# Reshaping a minibinder against a SHOCT domain-containing protein

A phenylalanine stood out on one helix of our target, a broad aromatic ring among polar neighbours. Nearby ran the target's N-terminal loop, offering both hydrophobic side chains and exposed backbone. The target was a SHOCT domain-containing protein from Bacillota.

Its sequence: MIFSENIYIMTDPKIQNVLFSIAQENFQSDETVFLAIKGAFKEYIFVTDRSIYIYKTGFMTGRTFGYSLFQLDHANISSVQLHKNFGGTGYIEIVGIGMQNQKDLSYWSSDKDKNPSRMENMVSFGDISLASEVVKRIRELISKNNSGNYETIHTSEDKFEEIKKFKELLDMDIITKEEFEQKKNELLK

The starting design, a 66-residue minibinder: ERLATEEESREAAKMLRRLHRVLGEDKIMFAPYDGGRLNIYFKEEKKVLTYTKEEAEEFYEREKRR

Folding the sequences together gives this model.
Amino acid sequence: MIFSENIYIMTDPKIQNVLFSIAQENFQSDETVFLAIKGAFKEYIFVTDRSIYIYKTGFMTGRTFGYSLFQLDHANISSVQLHKNFGGTGYIEIVGIGMQNQKDLSYWSSDKDKNPSRMENMVSFGDISLASEVVKRIRELISKNNSGNYETIHTSEDKFEEIKKFKELLDMDIITKEEFEQKKNELLK
Amino acid sequence: ERLATEEESREAAKMLRRLHRVLGEDKIMFAPYDGGRLNIYFKEEKKVLTYTKEEAEEFYEREKRR
């Protein structure tokens, strides 16, 4: 798998090491990761060019001696929901086609059907502000994958802006003149 | 924990492109800067190392000369 240059990821290197390890072990070699985020416990959510993934392990998720990997392809996602709890915590719920929403959940319940940290299609967060930002980004990524051809048809301006970015790279010696000219010609065709 | 800013991600992407040219894209993954530092994941070692801008530049120059 490949991590996007503009990946939406947590910055703590210890958390990144876990996120990269999960992705390297579980995702396909040609799959591109656009988002990789840790939730409140040992809960991790990823968005790739193909799917949303939720990886869970550890005692607080009910997986002391193992893990789960939930996967839902973009085409099968019905909704991405943010649920706010009292006290500024919350959770994200990924709902697929044919699934039903889970109601009356509590982090403090011992019943596995009532605890979002135990649910395979949910990620709990200790900070609702982070969860809200993550949901916004997930929805943006899903929208781009489902947009279809209408957003790719327009934009000689987007081509010029991309060419300007490549020119900046050339000026900083990050790419060669040959690489710049090839990319420019590809964009102008 | 926090997410990288757009500026931090742009700066990381610039250095990553330079490192990919000398190391190959199969050797490393990158993460955005954390407070002016670059976190690089080395796939074979399965390990993130944190570099200052100066350290990353030195690493790039060393690898370029190999």

That ring was target Phe20, and binder Met29, Tyr41 and Val48 gathered around it from three strands. Every structure and binding effect here was computed, not measured. Each mutant was made from, and compared with, the best binder so far, which I'll call the working design.

## 1. R17H and N39F

R17H with N39F was expected to weaken binding. Binder Arg17, in the first helix, had formed a salt bridge with target Glu5, while binder Asn39, in the second strand, had hydrogen-bonded to target Thr11 and Gln16. Histidine is mostly uncharged and phenylalanine lacks an amide, so either could have hurt, but the mutant could not be placed reliably on the target.

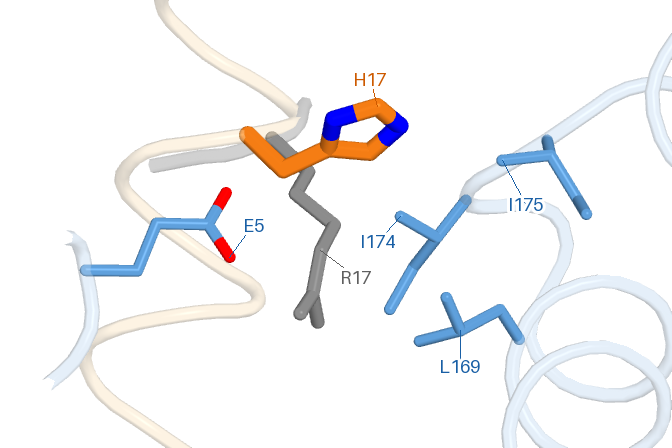
R17H laid onto the earlier pose, with the old side chain gray, the new one orange, and target Glu5, Leu169, Ile174 and Ile175 blue. Only one of the repeated predictions is pictured each time, with dashes for its possible hydrogen bonds; the description keeps to bonds found in a majority of the models.

## 2. A13L and R17D

Next came A13L with R17D, and this binder was predicted to bind more weakly than the working design. Binder Ala13 and Arg17 had both rested against target Glu5. No trustworthy pose emerged, so I can only infer that aspartate repelled that glutamate, or that leucine crowded it.

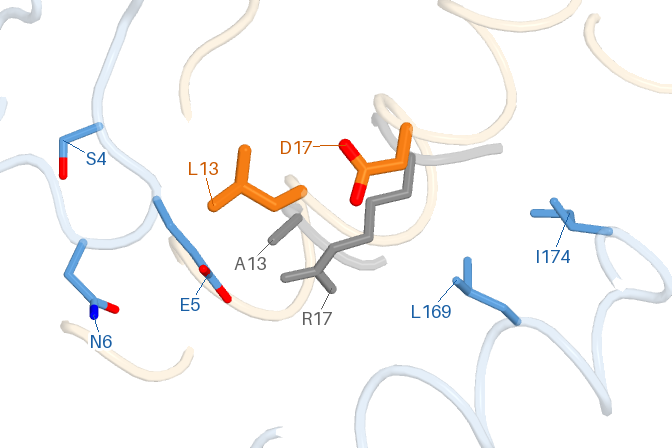
R17D and A13L with target Glu5, Asn6, Leu169 and Ile174.

## 3. Y33D

Applied to this binder, Y33D was predicted to be roughly neutral. At this first-strand position, tyrosine and aspartate alike only grazed target Thr11, so there was probably little to lose. The starting sequence remained the working design.

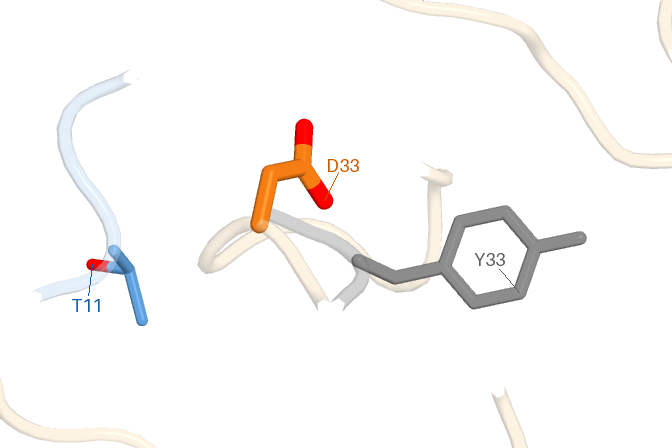
Y33D beside target Thr11.

## 4. E6L

E6L was expected to improve binding. Binder Glu6, in the first helix, had no lasting partner on the target, whereas leucine settled against target Asn6 and Tyr8. A nonpolar side chain plausibly suited that aromatic ring. Binder Arg10 also gained a hydrogen bond to target Asn6, although binder Leu3 lost some packing. E6L was carried forward.

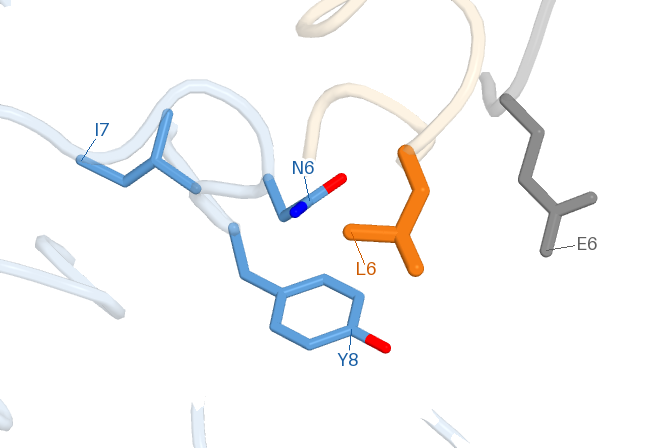
E6L with target Asn6, Ile7 and Tyr8.

## 5. K46A

With K46A, the binder was modelled as binding more weakly than the working design. Binder Lys46, in the third strand, had formed a salt bridge with target Glu25, and alanine made no steady contact. The missing charge pair was the likely cost, and lysine stayed.

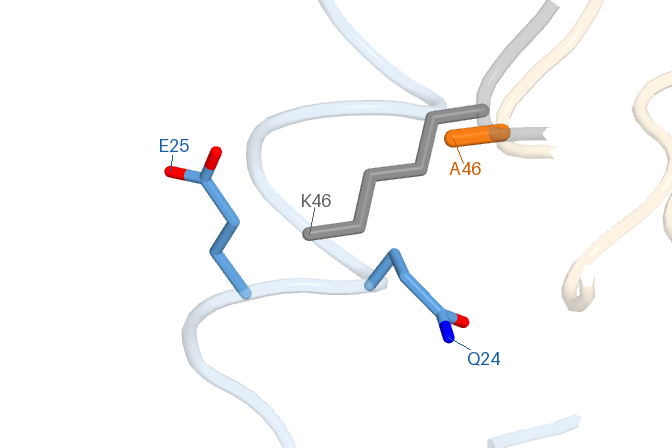
K46A with target Gln24 and Glu25.

## 6. R10Q

R10Q was predicted to be beneficial for binding. In the binder's first helix, glutamine did what arginine had done, bonding backbone to backbone with target Glu5 and hydrogen-bonding to target Asn6. Contacts elsewhere were both gained and lost, leaving no clear explanation. R10Q joined E6L in the working design.

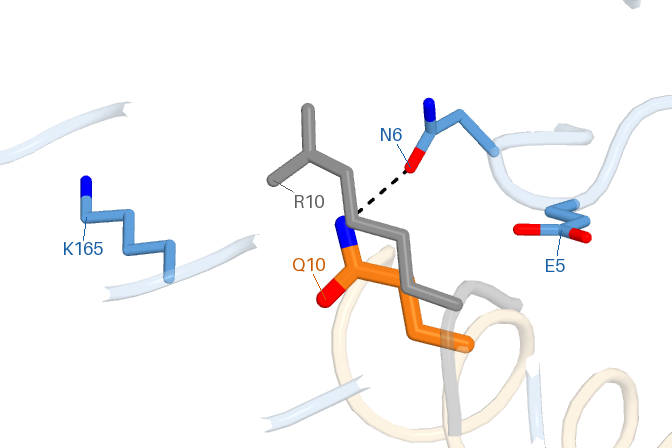
R10Q with target Glu5, Asn6 and Lys165.

## 7. T50W

T50W was expected to weaken binding greatly. Binder Thr50, in the third strand, had scarcely reached target Pro13, and tryptophan now lay against it. But hydrogen bonds from binder Tyr41 to target Gln24 and from binder Val48 to target Asn17 disappeared. Perhaps the bulky ring won its own contact by displacing its neighbours.

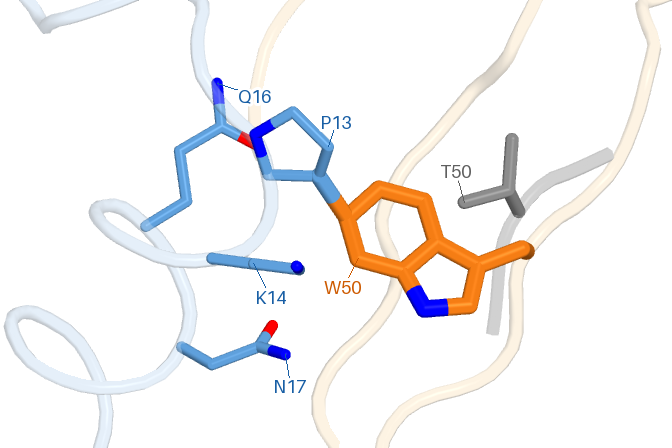
T50W with target Pro13, Lys14, Gln16 and Asn17.

## 8. R2K

Then came R2K, computed to bind far more weakly than the working design. In the binder's opening loop, lysine kept the positive charge and the backbone pairing with target Thr11, but lost arginine's packing against that residue. Binder Gln10 also lost its hydrogen bond to target Asn6. Those modest changes hardly accounted for so large a drop.

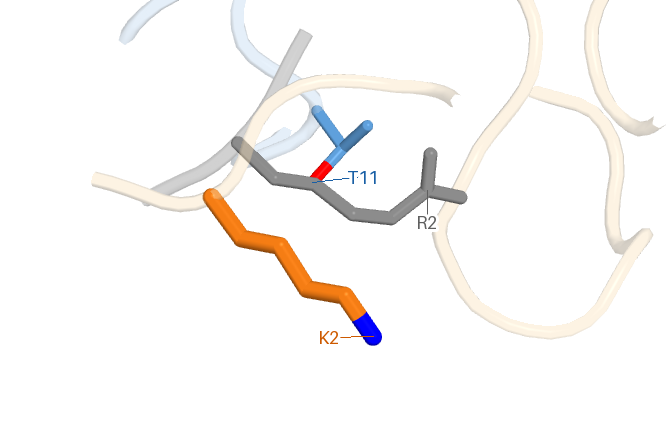
R2K beside target Thr11.

## 9. A4V and N39S

Together, A4V and N39S were predicted to be highly detrimental. Binder Val4 kept alanine's backbone pairing with target Ile9 and added packing against target Ile9 and Thr11, while binder Leu3 lost its hold on that isoleucine. Binder Ser39 still hydrogen-bonded to target Gln16, but gave up asparagine's packing there and at target Pro13. Crowding in the loop or a gap at the strand could have been responsible.

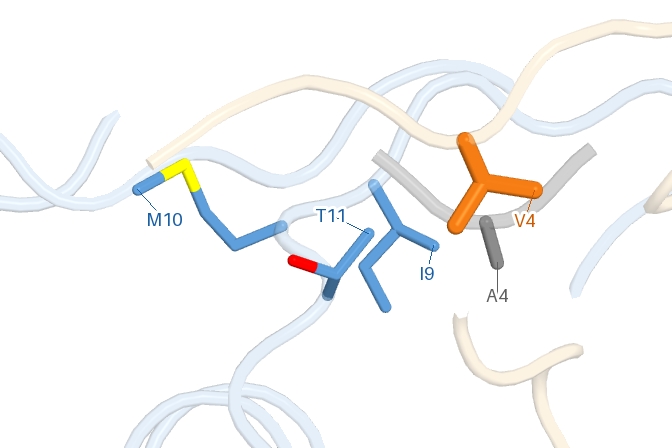
A4V with target Ile9, Met10 and Thr11.

## 10. L6M and K14L

L6M with K14L was expected to weaken binding sharply. Binder Met6 covered target Asn6 and Tyr8 as leucine had. Further along the helix, binder Leu14 reached target Ile174, where lysine had made no steady contact. The bond between binder Gln10 and target Asn6 was lost again, which may have mattered, but neither substitution could be singled out.

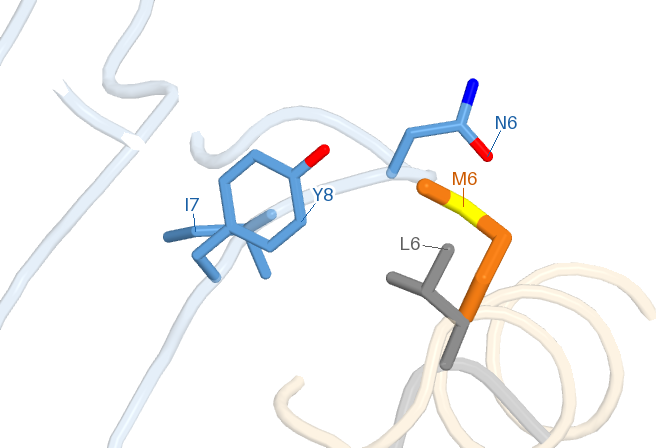
L6M with target Asn6, Ile7 and Tyr8.

## 11. L6F and F30N

Carrying L6F and F30N, the binder was predicted to bind far more weakly than the working design. Binder Phe6 lost leucine's contact with target Tyr8 and only brushed target Asn6, which also lost its bond to binder Gln10. Binder position 30 stayed at the fringe of target Phe20. The new ring may have fitted poorly, or asparagine may have unsettled the binder's first strand.

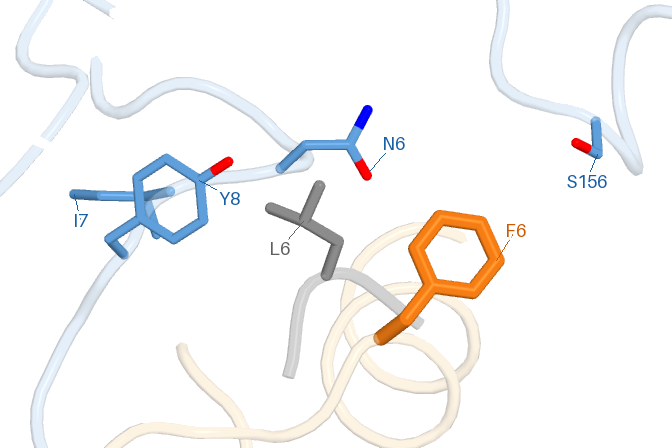
L6F with target Asn6, Ile7, Tyr8 and Ser156.

## 12. P32V

Applied to the working design, P32V was predicted to be severely detrimental. Binder Pro32, in the first strand, had hydrogen-bonded through its backbone to target Gln16, and the valine mutant had no dependable pose. Proline restricts its own backbone, and may have held this stretch in a shape that suited the target.

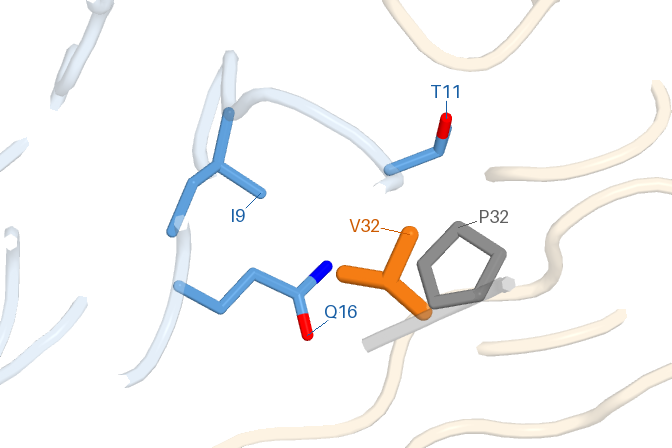
P32V with target Ile9, Thr11 and Gln16.

## 13. P32R

P32R was expected to weaken binding greatly as well. Again the mutant's placement was uncertain, so the fate of the bond to target Gln16 was unknown. A long, charged side chain had fared like a small, nonpolar one, which suggested that losing proline was the shared problem.

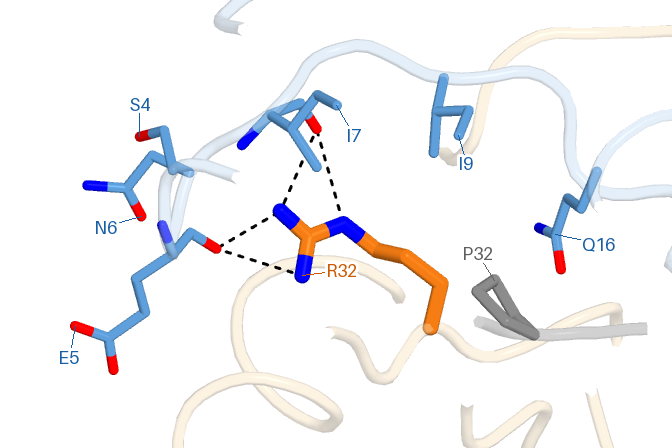
P32R with target Glu5, Ile7, Ile9 and Gln16.

## 14. F30M and Y33D

Next came F30M with Y33D, and this binder was computed to bind far more strongly than the working design. Binder Met30, like phenylalanine, only skimmed target Phe20. Binder Tyr33 had by now been leaning on target Pro13, which aspartate hardly reached. The gains lay elsewhere: binder Asn39 bonded to the backbone of target Thr11, the backbone of binder Lys46 bonded to target Asn17, and binder Val48 met target Pro13.

The sheet may have seated itself better. Y33D alone had been neutral, but in an earlier design, and F30M was never tried alone, so the credit belonged to the pair. Both were carried forward.

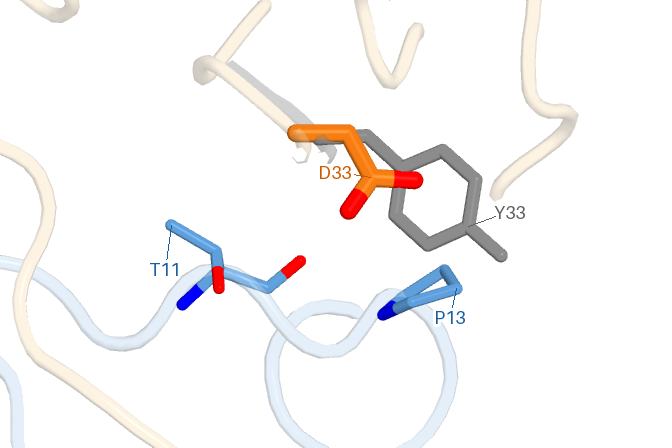
Y33D with target Thr11 and Pro13.

## 15. P32F

P32F was predicted to be detrimental to binding. Phenylalanine retained the backbone hydrogen bond to target Gln16, and binder Ser9 gained packing against target Ile7, so the contacts did not explain the decline. A preference for proline's constrained shape would fit all three replacements here. Proline stayed.

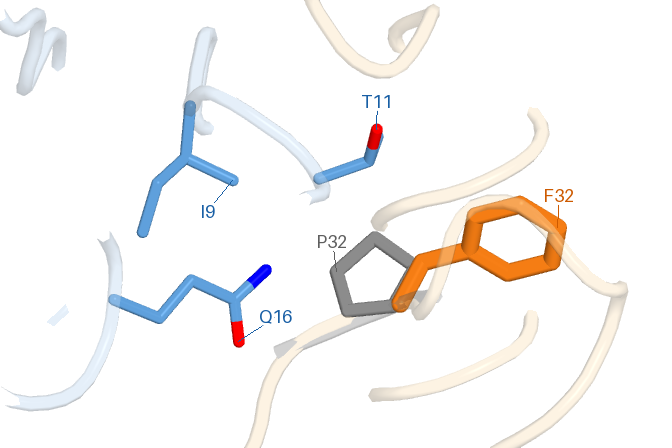
P32F with target Ile9, Thr11 and Gln16.

## What this target wants from a binder

The best design was mutant 14, carrying E6L, R10Q, F30M and Y33D. It had a confidently modelled interface and was predicted to bind far better than the start.

Its sequence: ERLATLEESQEAAKMLRRLHRVLGEDKIMMAPDDGGRLNIYFKEEKKVLTYTKEEAEEFYEREKRR

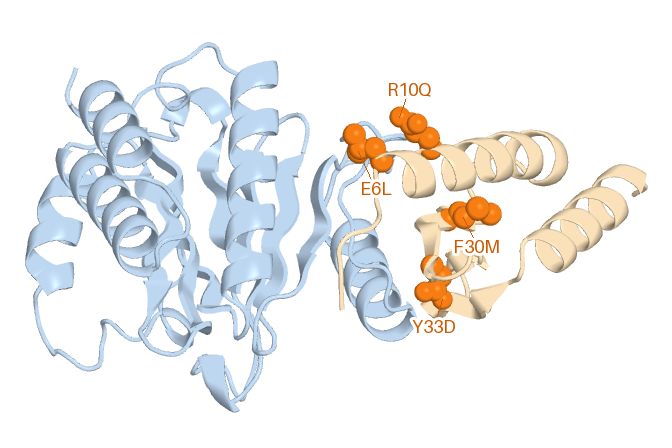
The final complex, with the target pale blue, the binder pale orange, and the side chains changed by E6L, R10Q, F30M and Y33D as orange spheres.

So what did the predictions favor? Along the target's N-terminal loop, they favored backbone pairing from binder Arg2 and Ala4 to target Thr11 and Ile9, with hydrophobic binder Leu3 between them. In the binder's helix, they favored leucine at position 6 against target Tyr8, and glutamine at position 10 bonding to target Asn6. Positive charges at binder positions 17 and 46 met target Glu5 and Glu25, though only position 46 was tested alone.

Against the target's helix, the favored design surrounded target Phe20 with nonpolar and aromatic binder residues: Met29, Ala31, Tyr41 and Val48, none of which was varied. Binder Pro32 and Asn39 held target Gln16, and binder Met30 and Asp33 were favored as a pair despite little direct contact.

The predictions argued against replacing binder Pro32, removing the salt bridges, putting tryptophan at binder position 50, or even exchanging binder Arg2 for lysine. Several mutants gained packing, lost established contacts and fared far worse, so added bulk at this interface was no guarantee of better predicted binding.